A small protein has two kinds of chemistry to satisfy at this site on a DUF2703 domain-containing protein from a candidate division KSB1 bacterium. Aromatic and aliphatic side chains offer surfaces to cover, while nearby charged groups and loop backbone need polar partners or continued access to water. The binder is a 63-residue minibinder.

Target sequence: MHIEFLYFRGCPNHEAARKLLFEVLRENRIKTTLHNIRIDSRDEAVAKRFLGSPTIRINGRDIDPSAEHRADFGMQCRVYLAGGKYTGMPSKEMIRSALQKALADSAAPTANAPNMERFTSPICC

Starting binder: QRIITIRGQKFTEKELRLAYRYYKKMWKRAKKKGFSADNPPPSREMLRELKRAVKRLDRERRQ

The two are predicted to dock like this:
């Protein structure tokens, strides 16, 4: 599992967001190295598809599903929609949902692995 | 219910208005403190497009 944390140096929210991320990892007993990536310029922000600070990616995918088609990259504060409110931080639940999806995708590949061992079988039930 | 798409992000009308208010608030807050690497505003382009879309909705409702 590959986890990236993207931020700019003066972001007021990045330490709090990092703390939330570690709490979720701990809940799931995941031990991994967090790849901290500081964004220092607009050109770098565009090159790295940075929607703003903080950004969290799990296996290259943004934790916010609504980000998939966004293109407003730049040296800027990130804006999240969580619980019907716009904020500068992801919710703990958004991080949990993204982590659960990444774990599920790793545990049960079907199209990329011709392994026919599935823990669910029609004959069994 | 109408869905408005801006830069790949989908909004209901309610979400669009809330997003505009939030982006505008954060932009004003950053401007008061002075823009810097330590205090950047939210996306300028997104704020501009949110503003345009809200103004369009307001014109439609006056009819």
């Amino acid at each position: 599992m590959h986890i990236e944390f993207l931020y700019f140096r003066g972001c007021p929210n990045h330490e709090a967001a990092r703390k939330l991320l570690f709490e979720v990892l701990r809940e799931n007993r995941i031990k991994t190295t967090l790849h901290n990536i500081r964004i220092d310029s607009r050109d770098e922000a565009v090159a790295k598809r940075f929607l703003g600070s903080p950004t969290i990616r799990i296996n290259g995918r943004d934790i916010d599903p609504s980000a998939e088609h966004r293109a407003d990259f730049g040296m800027q504060c990130r804006v999240y929609l969580a619980g019907g409110k716009y904020t500068g931080m992801p919710s703990k639940e958004m991080i949990r949902s993204a982590l659960q999806k990444a774990l599920a995708d790793s545990a049960a590949p079907t199209a990329n692995a011709p392994n026919m061992e599935r823990f669910t079988s029609p004959i069994c039930c | 219910q109408r869905i408005i798409t801006i830069r790949g992000q989908k909004f209901t009308e309610k979400e669009l208005r809330l997003a505009y208010r939030y982006y505008k608030k954060m932009w004003k807050r950053a401007k008061k403190k002075g823009f810097s690497a330590d205090n950047p505003p939210p996306s300028r382009e997104m704020l501009r497009e949110l503003k345009r879309a809200v103004k369009r909705l307001d014109r439609e409702r006056r009819q």

All structures and effects described here come from computation, and none has been measured in an experiment. Each variant is compared with its parent, the best design up to that point.

At the start, the binder's first helix lies across target Val79, Tyr86 and Thr87. Binder Arg7 and Gln9 meet the target loop from Arg70 to Asp72, and a binder loop carrying Asp38, Pro40 and Pro41 reaches target Phe8, Arg9 and the stretch from Met75 to Cys77.

Problem: Binder Tyr23, in the first helix, rests against target Val79. What follows from changing Tyr23 to Phe?

Solution: The variant scores below the parent, and the model cannot place it reliably on the target. Phe keeps the ring and lacks only the hydroxyl, which suggests that the hydroxyl matters, although the parent's contacts do not show why.

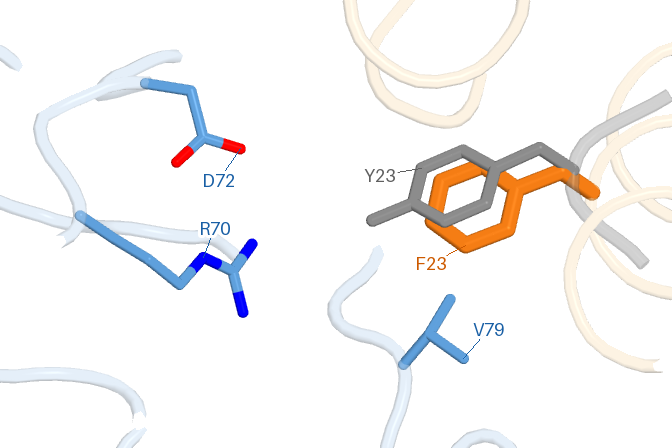
Tyr23 to Phe near target Arg70, Asp72 and Val79, with the old side chain gray, the new one orange and target residues blue. Only one of the repeated predictions is pictured each time, with dashes for its possible hydrogen bonds; only those that persist from model to model count as bonds in the text.

Problem: Binder Arg21, in the same helix, has no lasting contact with the target. How does Arg21 to Glu compare?

Solution: Predicted affinity is essentially unchanged, and the parent stays. Glu21 also finds no steady partner, so the charge reversal probably lies too far from the target to matter.

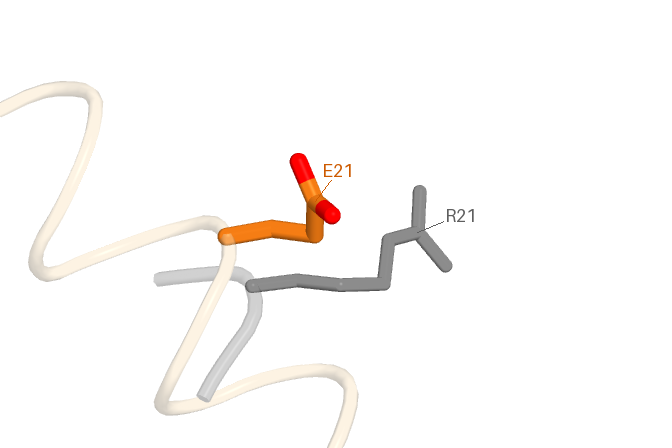
Arg21 to Glu, with no target residue close enough to draw.

Problem: A variant combines Arg7 to Lys, Tyr22 to His and Met46 to Phe. Binder Arg7 hydrogen-bonds to the backbone of target Ala71 and lies against Asp72. Binder Tyr22 covers target Val79, Tyr86 and Thr87, while Met46, in the second helix, grazes target Arg70 and Asp72. Where does it rank?

Solution: It ranks lower, with no dependable binding geometry. Lys has fewer hydrogen-bond donors than Arg, His offers less nonpolar surface than Tyr, and Phe is more rigid than Met. Any of these could contribute.

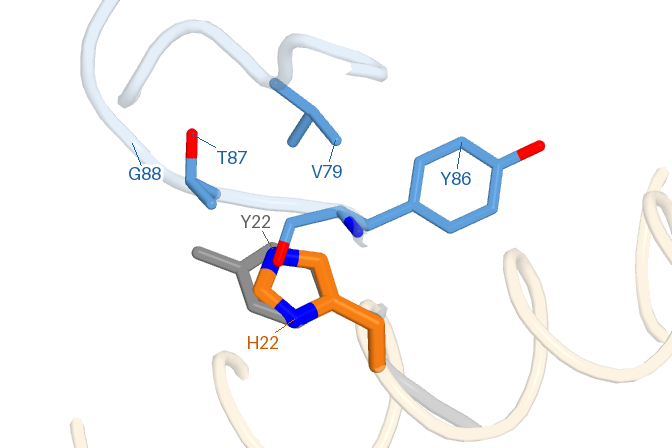
Tyr22 to His, overlaid on the parent's pose, with target Val79, Tyr86, Thr87 and Gly88.

Problem: Can an aliphatic side chain take over the contact between binder Tyr23 and target Val79, as in Tyr23 to Leu?

Solution: The mutation is predicted to diminish binding, and the binder's placement becomes uncertain. Both Leu and Phe could in principle cover a valine, so hydrophobicity alone seems insufficient. The reach or polar tip of Tyr may be needed.

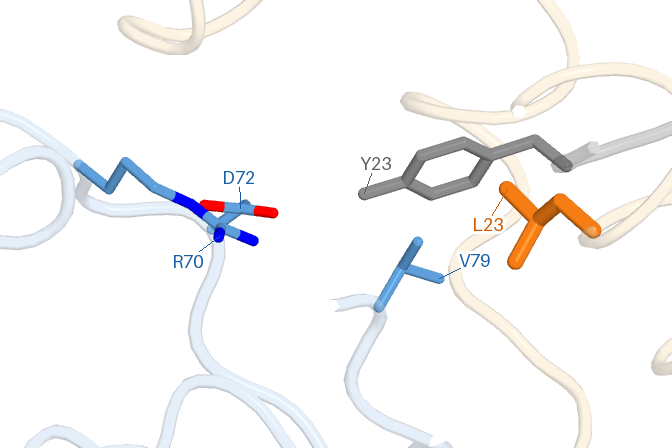
Tyr23 to Leu with target Arg70, Asp72 and Val79.

Problem: Binder Tyr22 spreads over target Val79, Tyr86 and Thr87. What is the effect of Tyr22 to Arg alone?

Solution: Predicted affinity falls, and no trustworthy arrangement emerges. Arg is long enough, but a flexible, charged chain is probably a poor substitute for a broad ring on this largely nonpolar patch.

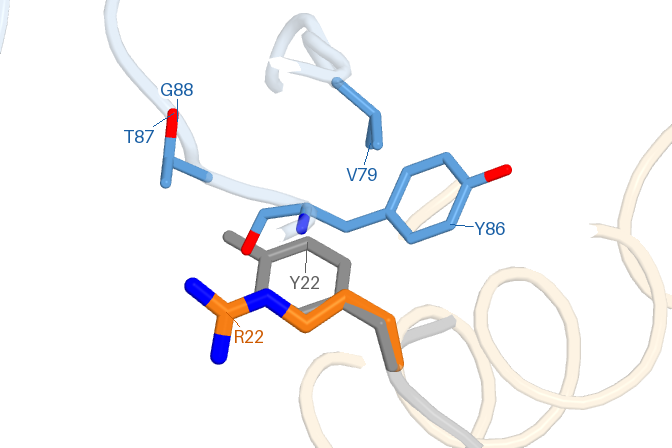
Tyr22 to Arg, overlaid on the parent's pose, with target Val79, Tyr86, Thr87 and Gly88.

Problem: Binder Ser43, in the loop before the second helix, only brushes target Asp72 and Gln76. What does Ser43 to Leu do?

Solution: This variant ranks below the parent, and its docking is unresolved. Leu may be too bulky or too greasy beside these polar target residues, or Ser may help shape the binder itself.

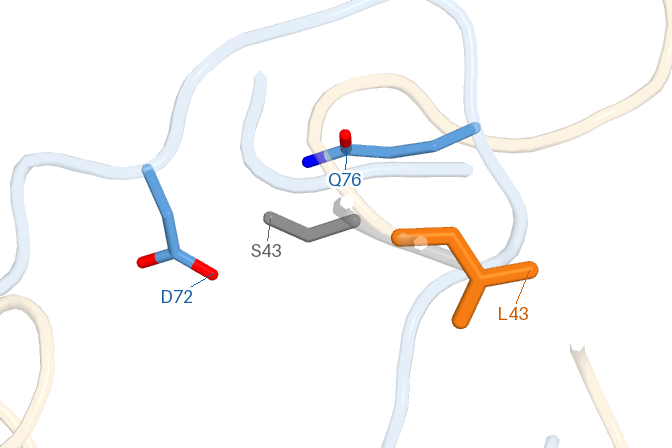
Ser43 to Leu, overlaid on the parent's pose, with target Asp72 and Gln76.

Problem: Ser43 to Gly removes the side chain that skims target Asp72 and Gln76. How does that fare?

Solution: It too scores below the parent, without a well-defined complex. Crowding cannot explain both results. Ser often caps the start of a helix with its hydroxyl, which neither Gly nor Leu can do, but that role is only an inference here.

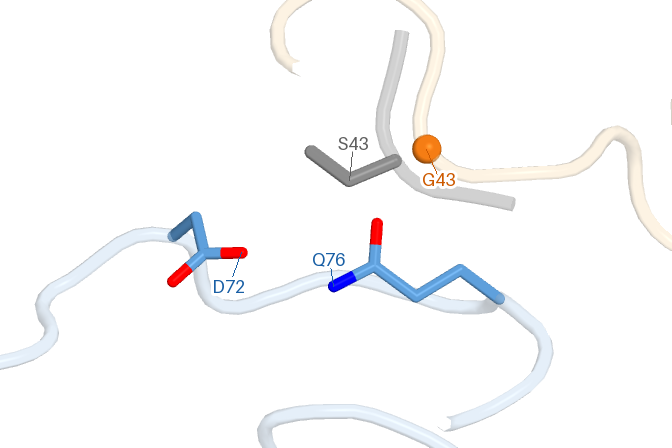
Ser43 to Gly with target Asp72 and Gln76.

Problem: Glu15 to Met, Leu18 to Glu and Ala19 to Val are made together in the first helix. Binder Glu15 hydrogen-bonds through its backbone to target Tyr86, which Leu18 and Ala19 also touch. What happens?

Solution: The combination is predicted to diminish binding, and the model settles on no clear placement. A charge at position 18 or a branched residue at 19 could spoil the fit around target Tyr86, but the three effects cannot be separated.

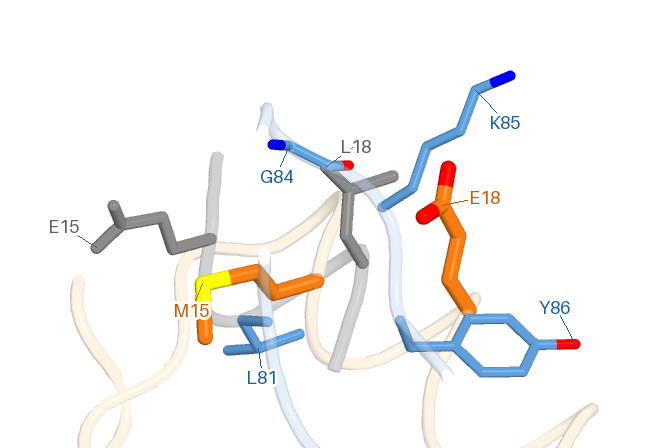
Glu15 to Met and Leu18 to Glu with target Leu81, Gly84, Lys85 and Tyr86.

Problem: Binder Asp38, in a loop, forms a salt bridge with target Arg9. Does lengthening it, Asp38 to Glu, make a difference?

Solution: The variant ranks about level with the parent and is not adopted. Glu38 loses the salt bridge and just skims target Gly10 and Pro12, while binder Pro40 gains a contact with target Cys77. The loss and gain may offset each other.

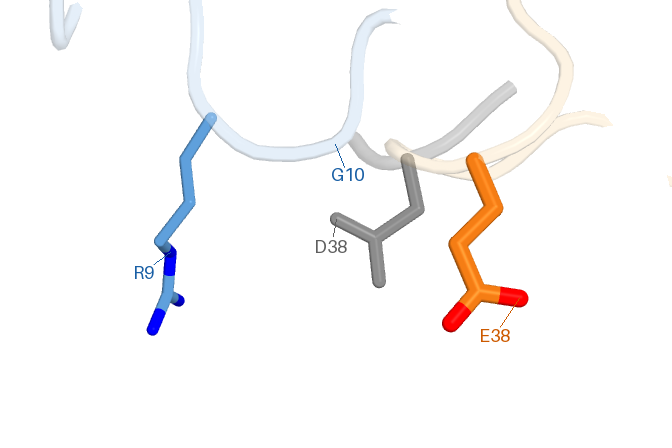
Asp38 to Glu with target Arg9 and Gly10.

Problem: Consider Gln9 to Val, Tyr23 to Asp and Asp38 to Arg together. The original residues provide, respectively, a hydrogen bond to target Arg70, contact with target Val79 and the salt bridge to target Arg9. What is the result?

Solution: Predicted affinity drops, and the complex is poorly defined. Val has no side-chain hydrogen bonds, Asp puts charge beside a nonpolar group, and Arg sets like charges together. Each is a plausible cause.

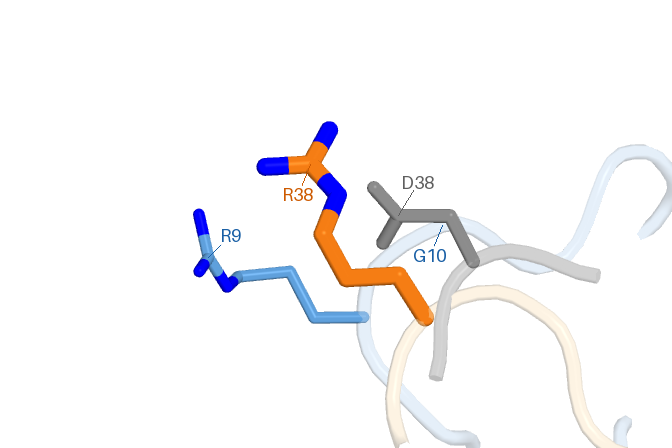
Asp38 to Arg with target Arg9 and Gly10.

Problem: Binder Gln9, on the second strand, hydrogen-bonds to target Arg70. How does the shorter amide of Gln9 to Asn perform?

Solution: It scores above the parent and replaces it. Asn9 keeps a hydrogen bond to target Arg70, nestles against that residue and adds a hydrogen bond to target Asp72. Binder Met46 now also sits against that aspartate. An amide both donates and accepts hydrogen bonds, and the shorter one appears better placed to serve the two target residues.

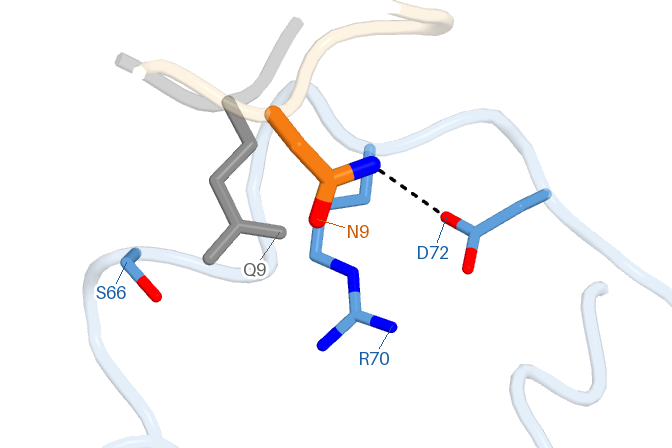
Gln9 to Asn with target Ser66, Arg70 and Asp72.

Problem: In the parent carrying Asn9, binder Asp38 still pairs with target Arg9. What does Asp38 to Glu do in this setting?

Solution: Here it is predicted to boost binding, and it is carried forward with Asn9. Glu38 again makes only glancing contact with target Gly10 and Pro12, with no salt bridge, so the contacts do not explain the gain. A mutation's effect can evidently depend on the rest of the sequence.

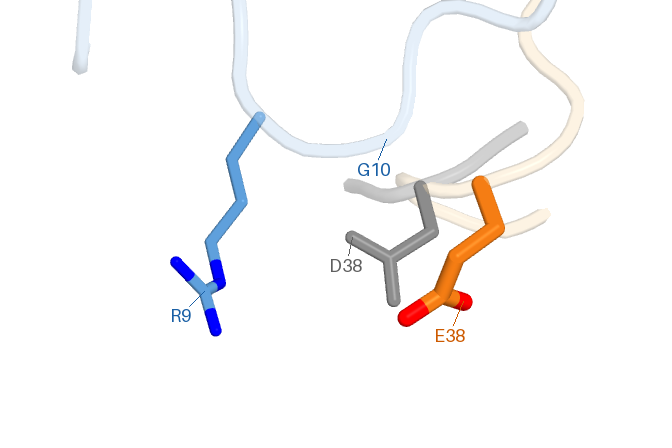
Asp38 to Glu in the Asn9 parent, with target Arg9 and Gly10.

Problem: Binder Leu18 leans on target Tyr86. What comes of Leu18 to Glu by itself?

Solution: The variant ranks far lower and cannot be positioned with confidence. A carboxylate probably forfeits the nonpolar contact and is costly to shield from water. This mutation may also have contributed to the earlier triple variant's decline.

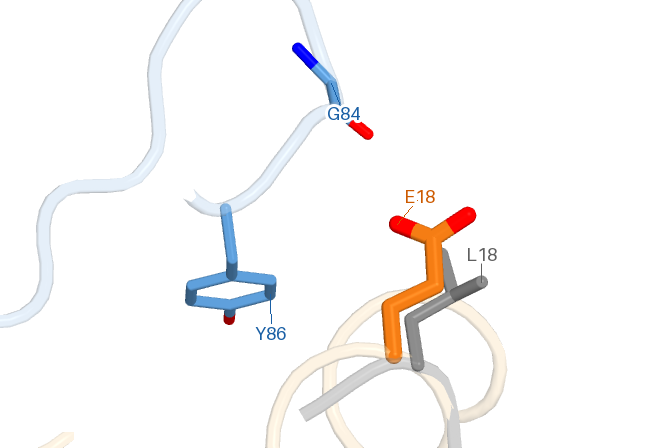
Leu18 to Glu with target Gly84 and Tyr86.

Problem: A variant carries Arg7 to Asn, Ala37 to Lys and Arg56 to Glu. Binder Arg7 makes a backbone-to-backbone hydrogen bond with target Ala71 and rests on Asp72. Binder Ala37 lightly touches target Phe8, Arg9 and Gly10, and binder Arg56 has no regular partner on the target. How does it score?

Solution: It scores far below the parent, with no reliable docking. Asn7 gives up length and positive charge near target Asp72, and Lys37 brings positive charge near target Arg9. Both are suspects, but neither is tested alone.

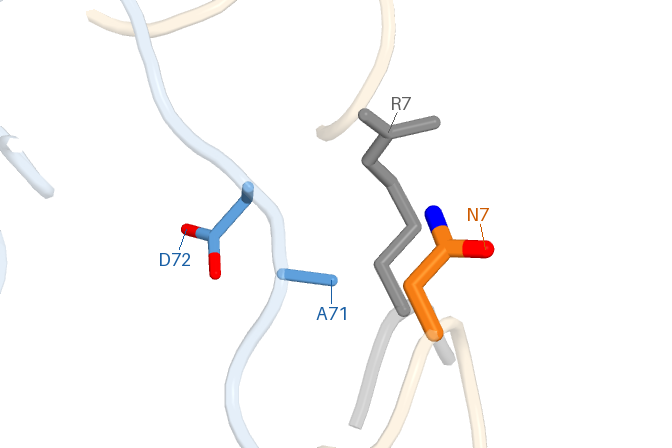
Arg7 to Asn, overlaid on the parent's pose, with target Ala71 and Asp72.

Problem: Binder Tyr22 now hydrogen-bonds to the backbone of target Gly88 as well as covering Val79, Tyr86 and Thr87. Can a smaller hydroxyl-bearing residue serve, as in Tyr22 to Thr?

Solution: Predicted affinity falls sharply, and the binding mode is unclear. Thr is probably too short to cover the patch or reach target Gly88. Together with the Arg result, this points to a need for the whole tyrosine shape.

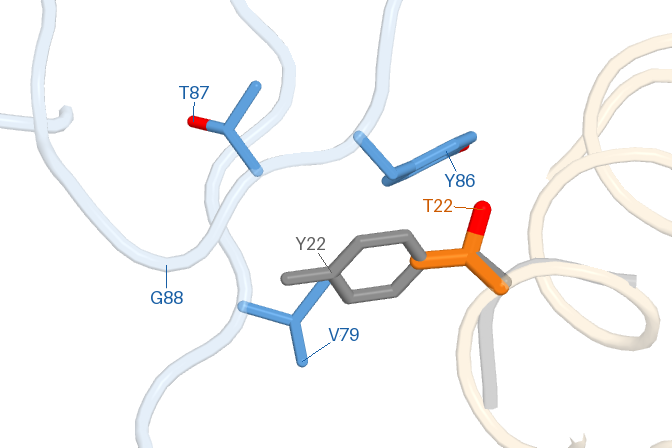
Tyr22 to Thr with target Val79, Tyr86, Thr87 and Gly88.

Problem: Glu15 to Leu, Ala37 to Lys and Met46 to Val are combined. Binder Glu15 touches target Leu81 and hydrogen-bonds through its backbone to Tyr86. Binder Ala37 grazes target Phe8 to Gly10, and binder Met46 lies on target Asp72. What is predicted?

Solution: The variant ranks far below the parent, and its placement is uncertain. Lys37 appears in a second large decline, though again in company, and Val46 may be too short to reach target Asp72. No single mutation can be blamed.

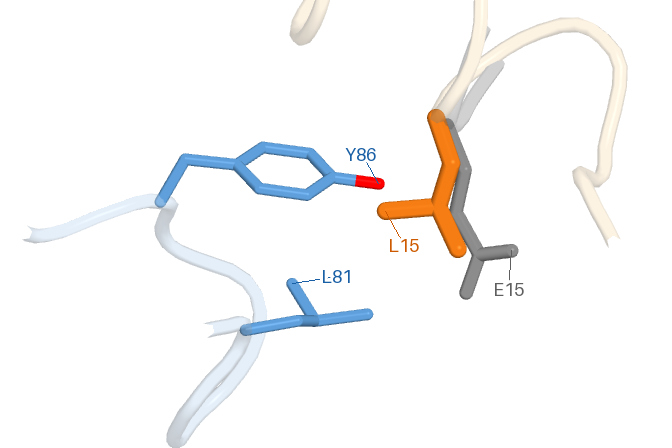
Glu15 to Leu, overlaid on the parent's pose, with target Leu81 and Tyr86.

Problem: Glu15 to Leu now comes with Lys24 to Arg and Asp58 to Lys. Binder Glu15 meets target Leu81 and Tyr86 as before, while binder Lys24 and Asp58 have no persistent target contacts. How does this set compare?

Solution: Predicted affinity rises, and all three mutations enter the parent. Leu15 lies against both target Leu81 and Tyr86, although the backbone hydrogen bond is no longer seen. Arg24 and Lys58 remain without steady partners. Better nonpolar packing at position 15 is the likeliest reason, but the other two could act through charge or helix stability. The preceding variant's decline therefore probably involves Lys37 or Val46.

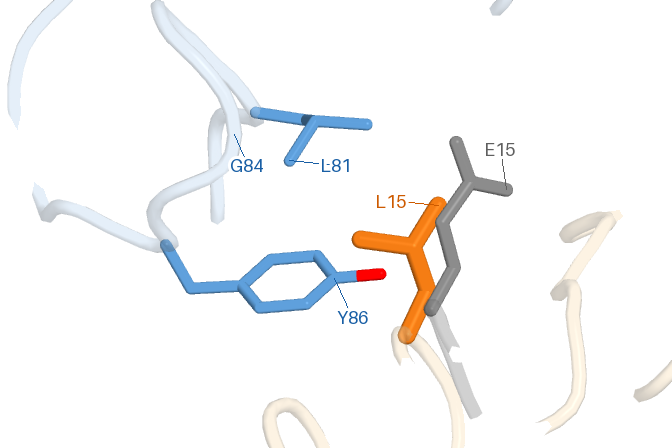
Glu15 to Leu with target Leu81, Gly84 and Tyr86.

Problem: Tyr22 to Ile is joined by Pro40 to Met and Ser43 to Arg. Binder Tyr22 spans target Val79 and Tyr86 to Gly88, binder Pro40 sits on target Phe8 and Met75, and binder Ser43 brushes target Gln76. What is the outcome?

Solution: The set is predicted to diminish binding greatly, leaving no credible docked arrangement. Ile lacks the ring and hydroxyl of Tyr, Met may loosen the loop, and Arg replaces a serine already shown to be sensitive. Their separate shares are unknown.

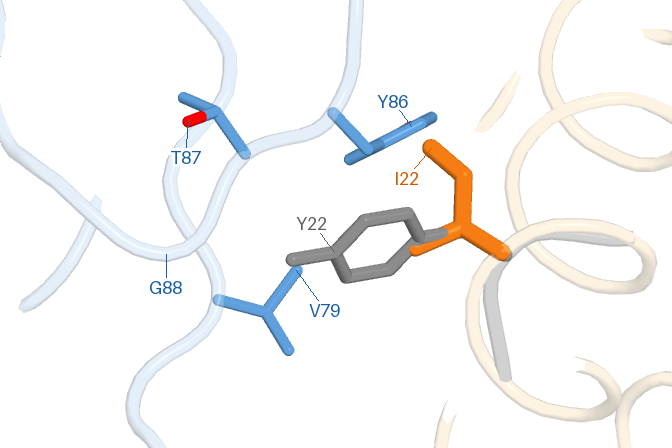
Tyr22 to Ile, overlaid on the parent's pose, with target Val79, Tyr86, Thr87 and Gly88.

The best design overall carries Gln9 to Asn, Glu15 to Leu, Lys24 to Arg, Asp38 to Glu and Asp58 to Lys. It ranks far higher than the starting binder, and its interface is predicted with confidence. In this model, binder Glu38 does form a salt bridge with target Arg9.

Final binder: QRIITIRGNKFTEKLLRLAYRYYRKMWKRAKKKGFSAENPPPSREMLRELKRAVKRLKRERRQ

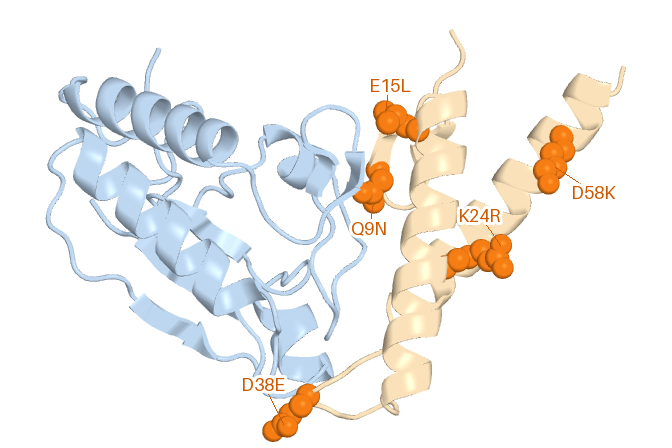
The whole final complex, with the target pale blue, the binder pale orange and side chains that differ from the start as orange spheres.

For this target, the predictions favor a largely nonpolar binder face over target Val79, Leu81 and Tyr86. Binder Phe11, Leu15, Leu18, Ala19 and Tyr22 gather around target Tyr86, while Tyr22, Tyr23 and Met26 cover target Val79. Single mutations support keeping Leu at 18 and Tyr at both 22 and 23. Leu at 15 is favored on less direct evidence.

At the polar edges, the predictions favor the short amide of Asn9 for target Arg70 and Asp72, and an acidic residue at 38 facing target Arg9, with Glu preferred once Asn9 is present. Binder Arg7 and Met46 support the contact with target Asp72, and binder Pro40 covers target Phe8 and Met75, though these three are changed only in combinations. The changes to avoid are charge at 18 or 22, replacement of either tyrosine, loss of Ser43 and, more tentatively, positive charge at 37 or 38.